Designing an Antibody Fv Against a DUF3876 Protein

The target is a DUF3876 domain-containing protein from Bacteroidales: MKRKNSKPFAAPQLHTHFPMREICGTWESLCGSPGLKIFHDGSRFRLKFIYKQNTAFTVPLCQSWGITFFYFYGMIRIAYDDERDMLLLTTEGEYKRVYD

The starting Fv, numbered sequentially along each chain, is: VH: DVQLQESGPGLVKPSQSLSLTCTVTGYSITSGYYWNWIRQFPGNELEWMGYISYDGSTSYNPSLKSRISITRDTSKNQFFLQLNPVTTEDTATYYCARVSPMHPGELYWGQGTLVTVSA VL: DIKMTQSPSLMSASPGEKVTMTCSASSSDGLIYWYQQKPRSSPKPWIYLGSNLFSGVPARFSGSGSGTSYSLTISSMEAEDAATYYCQQLYQTHSTFGAGTKLEIK

Predicted starting complex, target first:
Amino acid sequence: MKRKNSKPFAAPQLHTHFPMREICGTWESLCGSPGLKIFHDGSRFRLKFIYKQNTAFTVPLCQSWGITFFYFYGMIRIAYDDERDMLLLTTEGEYKRVYD
Amino acid sequence: DVQLQESGPGLVKPSQSLSLTCTVTGYSITSGYYWNWIRQFPGNELEWMGYISYDGSTSYNPSLKSRISITRDTSKNQFFLQLNPVTTEDTATYYCARVSPMHPGELYWGQGTLVTVSA
Amino acid sequence: DIKMTQSPSLMSASPGEKVTMTCSASSSDGLIYWYQQKPRSSPKPWIYLGSNLFSGVPARFSGSGSGTSYSLTISSMEAEDAATYYCQQLYQTHSTFGAGTKLEIK
């Protein structure tokens, strides 16, 4: 069994910089935003946004300046809550991981 | 429903400053998205000029970088274009637009305003 | 630096003909829009994400493509389709329009 974080001084944290591999997977929005897959394509990490009618758009995942983000015309920042396993995307709200 | 309306002087003299206002209703310009200026020249060429984002950061077309400024007044829900100095080559129809990259089908343009730069 | 190349710059089609025009981008990671513009009117959003029609766009229009190459197709030309068509790429923090394809009715 994986050991849960049980340290009494640990608080849930919203991280802006973390290993990108930690957020790979499939995510669904809690706020009506498009579905999201985060993956490594062999050379870099990418985000794939999935829209109605099975259309999709893919962008590179970036880290610089102590933050995690992608460009989708402008910059959209990503924070990760590793205790709840949730993403927060600027303006789009929270995403939860989808497990098979 | 989101609406954008351009306003400002229709005539500007060369070497002066062009100032336009986009008034936004139905959505707060600080809540999200990217608030753009686009122009169309008399020969019908379209040019993206730049945007101000919901967080106040800006991005400009490199061809305009030394002359352009995009600002906002969040209390009036307005954003502004300044182009200084102008020449007759800046004569165009100017549009403001909300771009929603996460929701690309939610694209809103203003009706446009013609600005003539003439001596 | 993003460059958008539209081809052809001018074309004609008879009623009922299939029409295809193209748009090439210098970057493969951009978001693609198409616009229709008629004389004395503003550009109208027509296609987003390369293939999705905006509301009110006739079903005879379609978009296709990926990466750096995109096409707009009219399955059967109608007189009202005579217009100039523009593509636009949004890439990172910048955007660029193509020069347009003017489509005339024969």

All structures and binding outcomes here are computed, not measured.

The first variant changes heavy-chain Asn36 to Phe and light-chain Leu90 to Gln. It is a predicted loss against the template, the best design so far. Asn36 hydrogen-bonds to target Tyr73 and Leu90 packs against it, whereas Phe makes no stable contact and Gln only grazes the ring. Heavy-chain Trp48 also loses its hydrogen bond to Tyr73. Either change could be responsible.

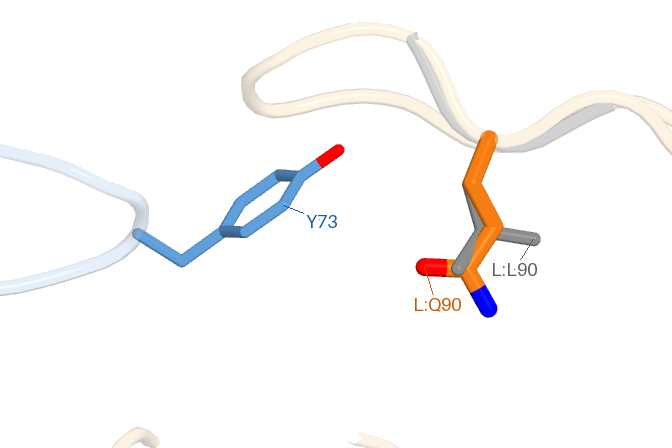
Light-chain Leu90 to Gln beside target Tyr73, with the old binder superimposed on the new pose, the old side chain gray, the new one orange and the target blue. Throughout, dashed lines are the polar contacts of just the one model drawn; the text follows the consensus of the predictions, so the two can differ.

The next variant changes light-chain Ser95 to Leu. In predicted binding, it is on par with the template. Both residues rest against target Tyr73, so the extra hydrophobic bulk seems tolerated but unrewarded. Ser95 stays.

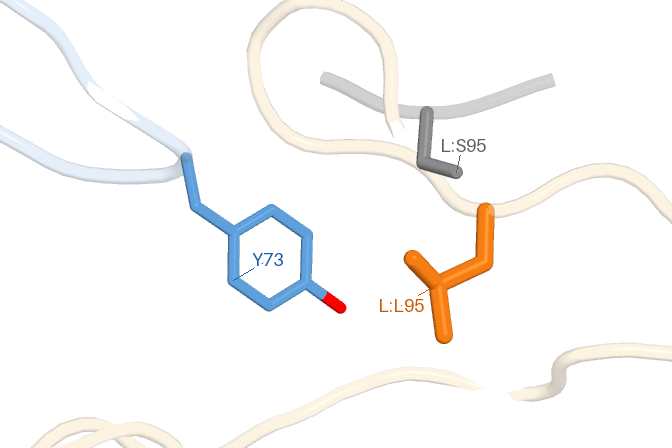
Light-chain Ser95 to Leu, with target Tyr73.

With heavy-chain Gly32 to Ser and Val99 to Ile, the variant is expected to outperform the template. Ser, like Gly, only brushes target Thr91, while Ile keeps Val's contact with target Tyr73. The backbone of heavy-chain Pro101 gains a hydrogen bond to target Tyr51. Ile's extra carbon may improve the fit, but the two changes cannot be separated. Both enter the template.

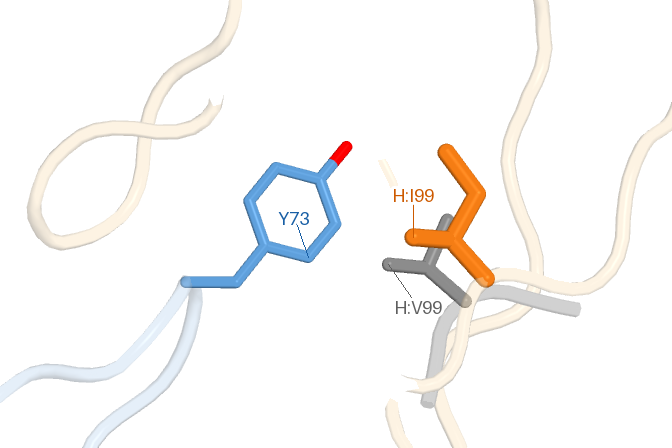
Heavy-chain Val99 to Ile, with target Tyr73.

After light-chain Gln92 is changed to Ile, the Fv is predicted to bind more tightly. Gln packs against target Tyr71 and makes a backbone hydrogen bond with target Tyr73; Ile keeps only the packing. A nonpolar side chain plausibly suits the aromatic ring better. Ile92 is carried forward.

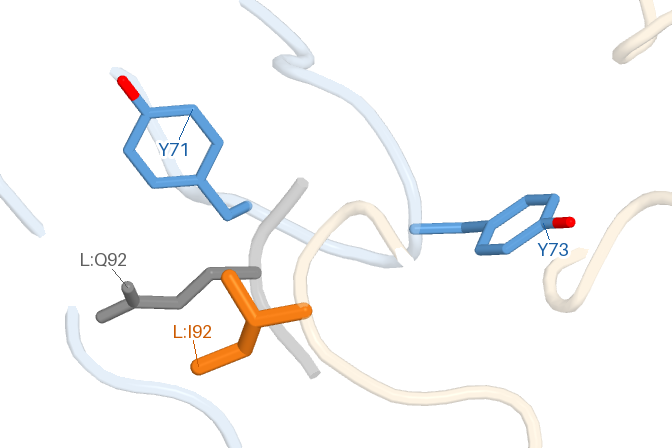
Light-chain Gln92 to Ile, with target Tyr71 and Tyr73.

Changing heavy-chain Pro104 to Lys and light-chain Ser51 to Tyr gives a large predicted loss. Tyr reaches target Gln53 and Thr55, where Ser barely meets Thr55. Lys, however, gives up proline's packing on target Tyr51, and heavy-chain Pro101 loses its hydrogen bond to that residue. A loosened CDR-H3 loop is one possible cause, though the new Tyr may contribute.

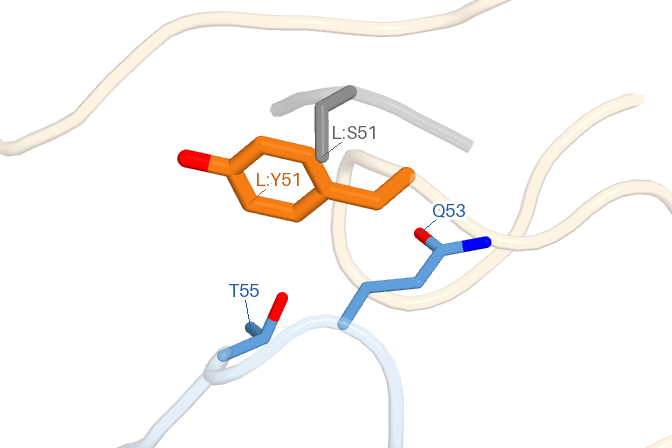
Light-chain Ser51 to Tyr, with target Gln53 and Thr55.

Heavy-chain Asn36 to Arg makes the Fv far inferior to the template in modelled binding. Arg forms no lasting contact in place of the hydrogen bond to target Tyr73, and heavy-chain Trp48 and Ile99 also lose their hold on that tyrosine. The long, charged side chain probably does not fit the site.

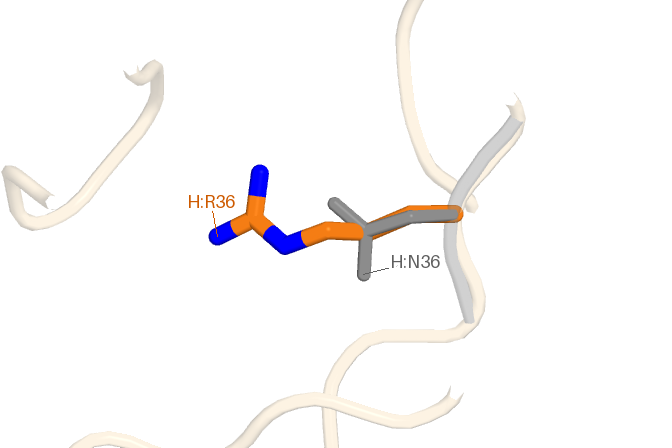
Heavy-chain Asn36 to Arg, with the old binder superimposed on the new pose and no target residue near enough to draw.

If heavy-chain His103 is changed to Arg, the template remains much the better predicted binder. His packs against target Ser33 and hydrogen-bonds to target Glu92. Arg forms a salt bridge with Glu92 and hydrogen-bonds to Ser33 and the backbone of target Cys31. These favorable-looking contacts do not explain the loss, although ordering and desolvating an arginine can be costly.

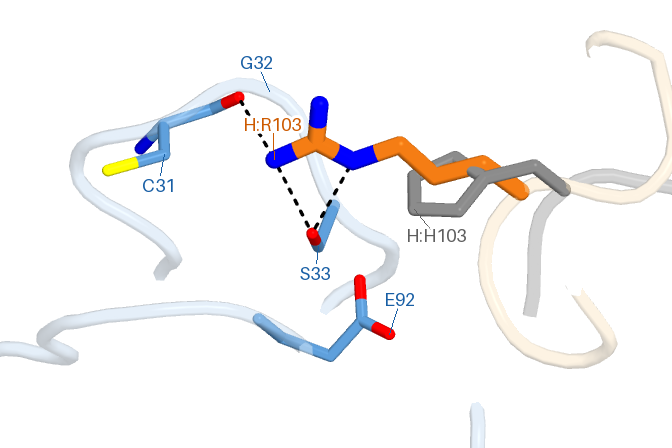
Heavy-chain His103 to Arg, with target Cys31, Gly32, Ser33 and Glu92.

After heavy-chain Asn36 to Leu and light-chain Gly30 to Leu, the Fv is expected to bind far more loosely. Light-chain position 30 only skims target Phe57 in either form. Leu36 is close to Asn in size but cannot hydrogen-bond to target Tyr73, and it loses steady contact. This suggests that polarity matters here, though the second change clouds the comparison.

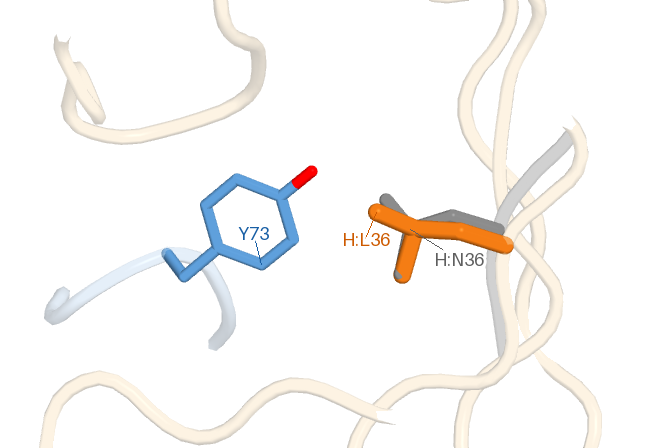
Heavy-chain Asn36 to Leu, with target Tyr73.

The pair heavy-chain Tyr51 to Phe and Met102 to Leu counts as a predicted loss. Without the hydroxyl, Phe51 loses both the hydrogen bond to the backbone of target Tyr73 and the packing against that residue. Heavy-chain Asn36 and Trp48 lose their bonds to it too. Leu102 keeps Met's contacts with target Pro34, Phe49, Phe72 and Glu92, but trades Ile76 for Tyr73. Either change may have disturbed the polar network.

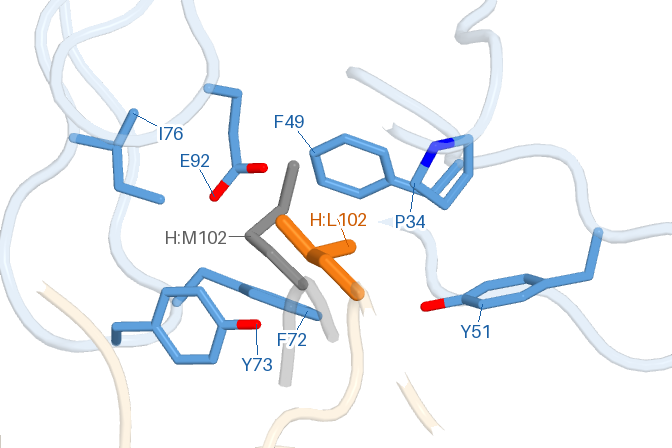
Heavy-chain Met102 to Leu, with target Pro34, Phe49, Tyr51, Phe72, Tyr73, Ile76 and Glu92.

Light-chain Leu31 to Pro makes the Fv superior to the template in predicted binding. Both residues pack against target Phe57 and Phe72, so the contacts leave the gain unexplained. Proline may stiffen CDR-L1 while still offering a nonpolar surface to the rings. Pro31 joins the template.

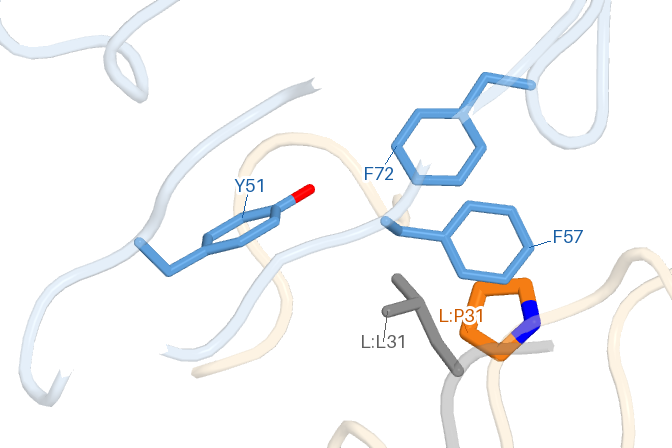
Light-chain Leu31 to Pro, with target Tyr51, Phe57 and Phe72.

With heavy-chain Asn36 changed to Val, the template is expected to bind much better than the variant. Val scarcely reaches target Tyr73, and its side chain cannot hydrogen-bond. Since a small replacement fares poorly as well as large ones, the common cause is probably the loss of Asn's well-placed amide.

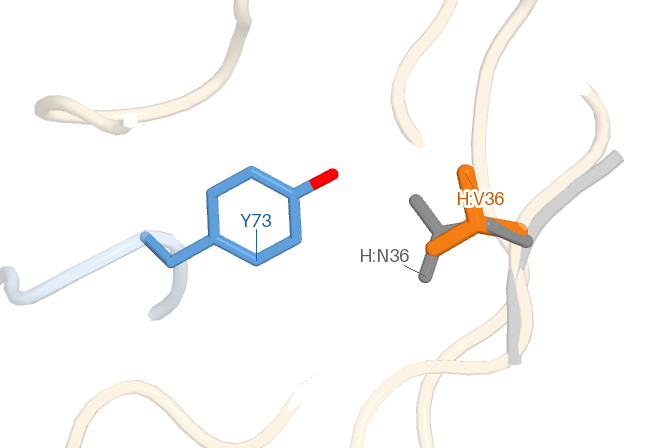
Heavy-chain Asn36 to Val, with target Tyr73.

After heavy-chain Tyr34 to Trp, the Fv is predicted to bind about as before. Trp keeps the packing on target Tyr73 and Gly74, reaches Ile76 and hydrogen-bonds to the Tyr73 backbone. Heavy-chain Tyr51 loses its own bond to that backbone, and the light-chain backbone bonds rearrange. Gains and losses appear to cancel, and Tyr34 stays.

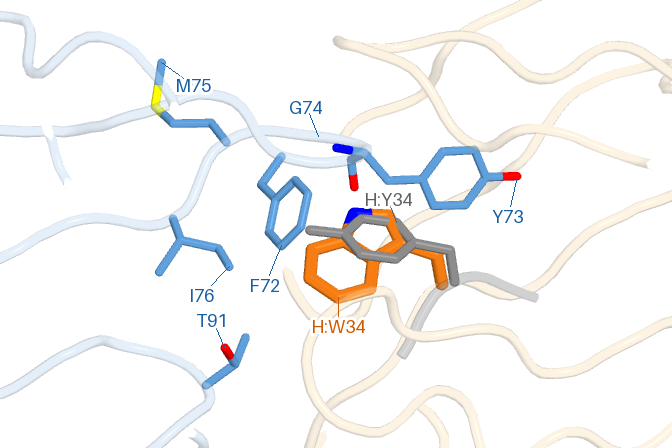
Heavy-chain Tyr34 to Trp, with target Phe72, Tyr73, Gly74, Met75, Ile76 and Thr91.

Heavy-chain Ser32 back to Gly, together with Pro101 to Ile, is a large predicted setback. Ser packs against target Thr91 in the current template, and Gly nearly loses that contact. Ile preserves proline's contacts with target Tyr51, Phe72 and Tyr73, though hydrogen bonds to the Tyr73 backbone shift elsewhere. Both changes free the backbone, so added flexibility may be the cost.

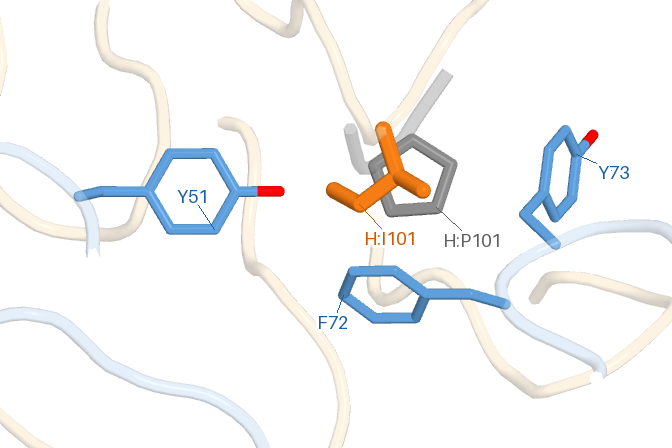
Heavy-chain Pro101 to Ile, with target Tyr51, Phe72 and Tyr73.

Heavy-chain Met102 to Tyr leaves the Fv far below the template in computed binding. Tyr retains contact with target Phe49, Phe72, Ile76 and Glu92 and hydrogen-bonds to the Phe72 backbone, but loses target Pro34. This largely hydrophobic pocket seems to suit flexible Met better than a rigid ring with a polar tip.

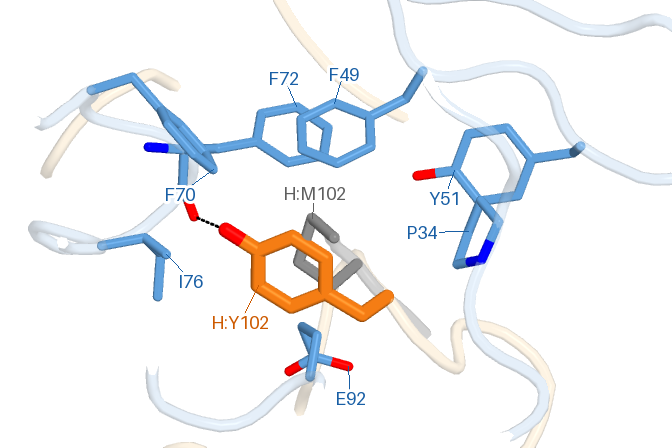
Heavy-chain Met102 to Tyr, with target Pro34, Phe49, Tyr51, Phe70, Phe72, Ile76 and Glu92.

If heavy-chain Ile99 is changed to Arg and light-chain Tyr91 to Asn, predicted binding falls far short of the template's. Arg still packs against target Tyr73, and light-chain position 91 remains marginal. The pose shifts, however, and heavy-chain Ser32, Tyr54 and Pro101 lose interactions with the target. A charge beside Tyr73 may be disruptive, or the light-chain ring may have supported the loops.

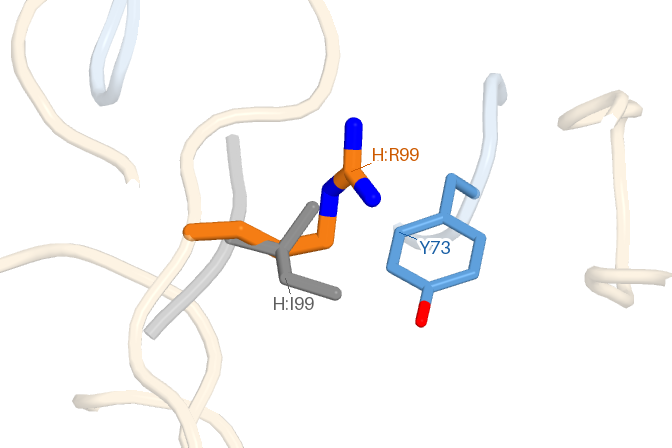
Heavy-chain Ile99 to Arg beside target Tyr73, with the old binder superimposed on the new pose.

The best design carries heavy-chain Gly32 to Ser and Val99 to Ile, with light-chain Leu31 to Pro and Gln92 to Ile. It has a confidently modelled interface and is predicted to bind far better than the starting Fv.

Its sequence is: VH: DVQLQESGPGLVKPSQSLSLTCTVTGYSITSSYYWNWIRQFPGNELEWMGYISYDGSTSYNPSLKSRISITRDTSKNQFFLQLNPVTTEDTATYYCARISPMHPGELYWGQGTLVTVSA VL: DIKMTQSPSLMSASPGEKVTMTCSASSSDGPIYWYQQKPRSSPKPWIYLGSNLFSGVPARFSGSGSGTSYSLTISSMEAEDAATYYCQQLYITHSTFGAGTKLEIK

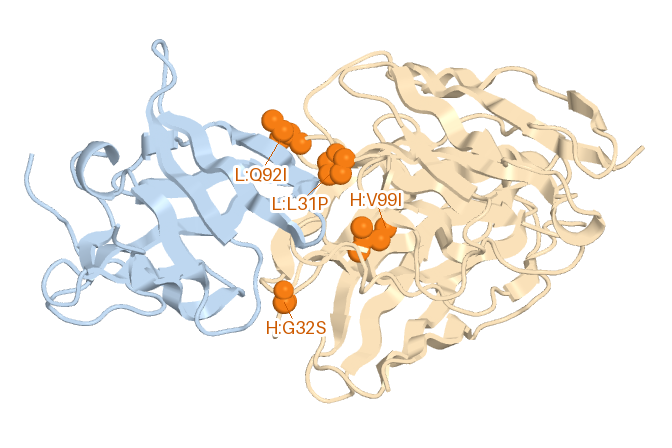
The final complex, with the target pale blue, the binder pale orange and the side chains that differ from the start as orange spheres.

The predictions favor a binder built around target Tyr73, with hydrogen bonds from heavy-chain Asn36, Trp48 and Tyr51 and nonpolar packing from heavy-chain Ile99 and Pro101 and light-chain Leu90. They favor flexible heavy-chain Met102 in the pocket by target Pro34, Phe49, Phe72 and Ile76, heavy-chain His103 at target Glu92, and heavy-chain Pro104 on target Tyr51. Compact nonpolar residues suit the neighboring rings: light-chain Pro31 on target Phe57 and Phe72, and light-chain Ile92 on target Tyr71.

Extra bulk at heavy-chain 34 or light-chain 95 brings no predicted benefit. The models argue against replacing heavy-chain Asn36, placing Tyr at heavy-chain 102 or Arg at 103, and, less certainly, removing the CDR-H3 prolines or putting a charge at heavy-chain 99.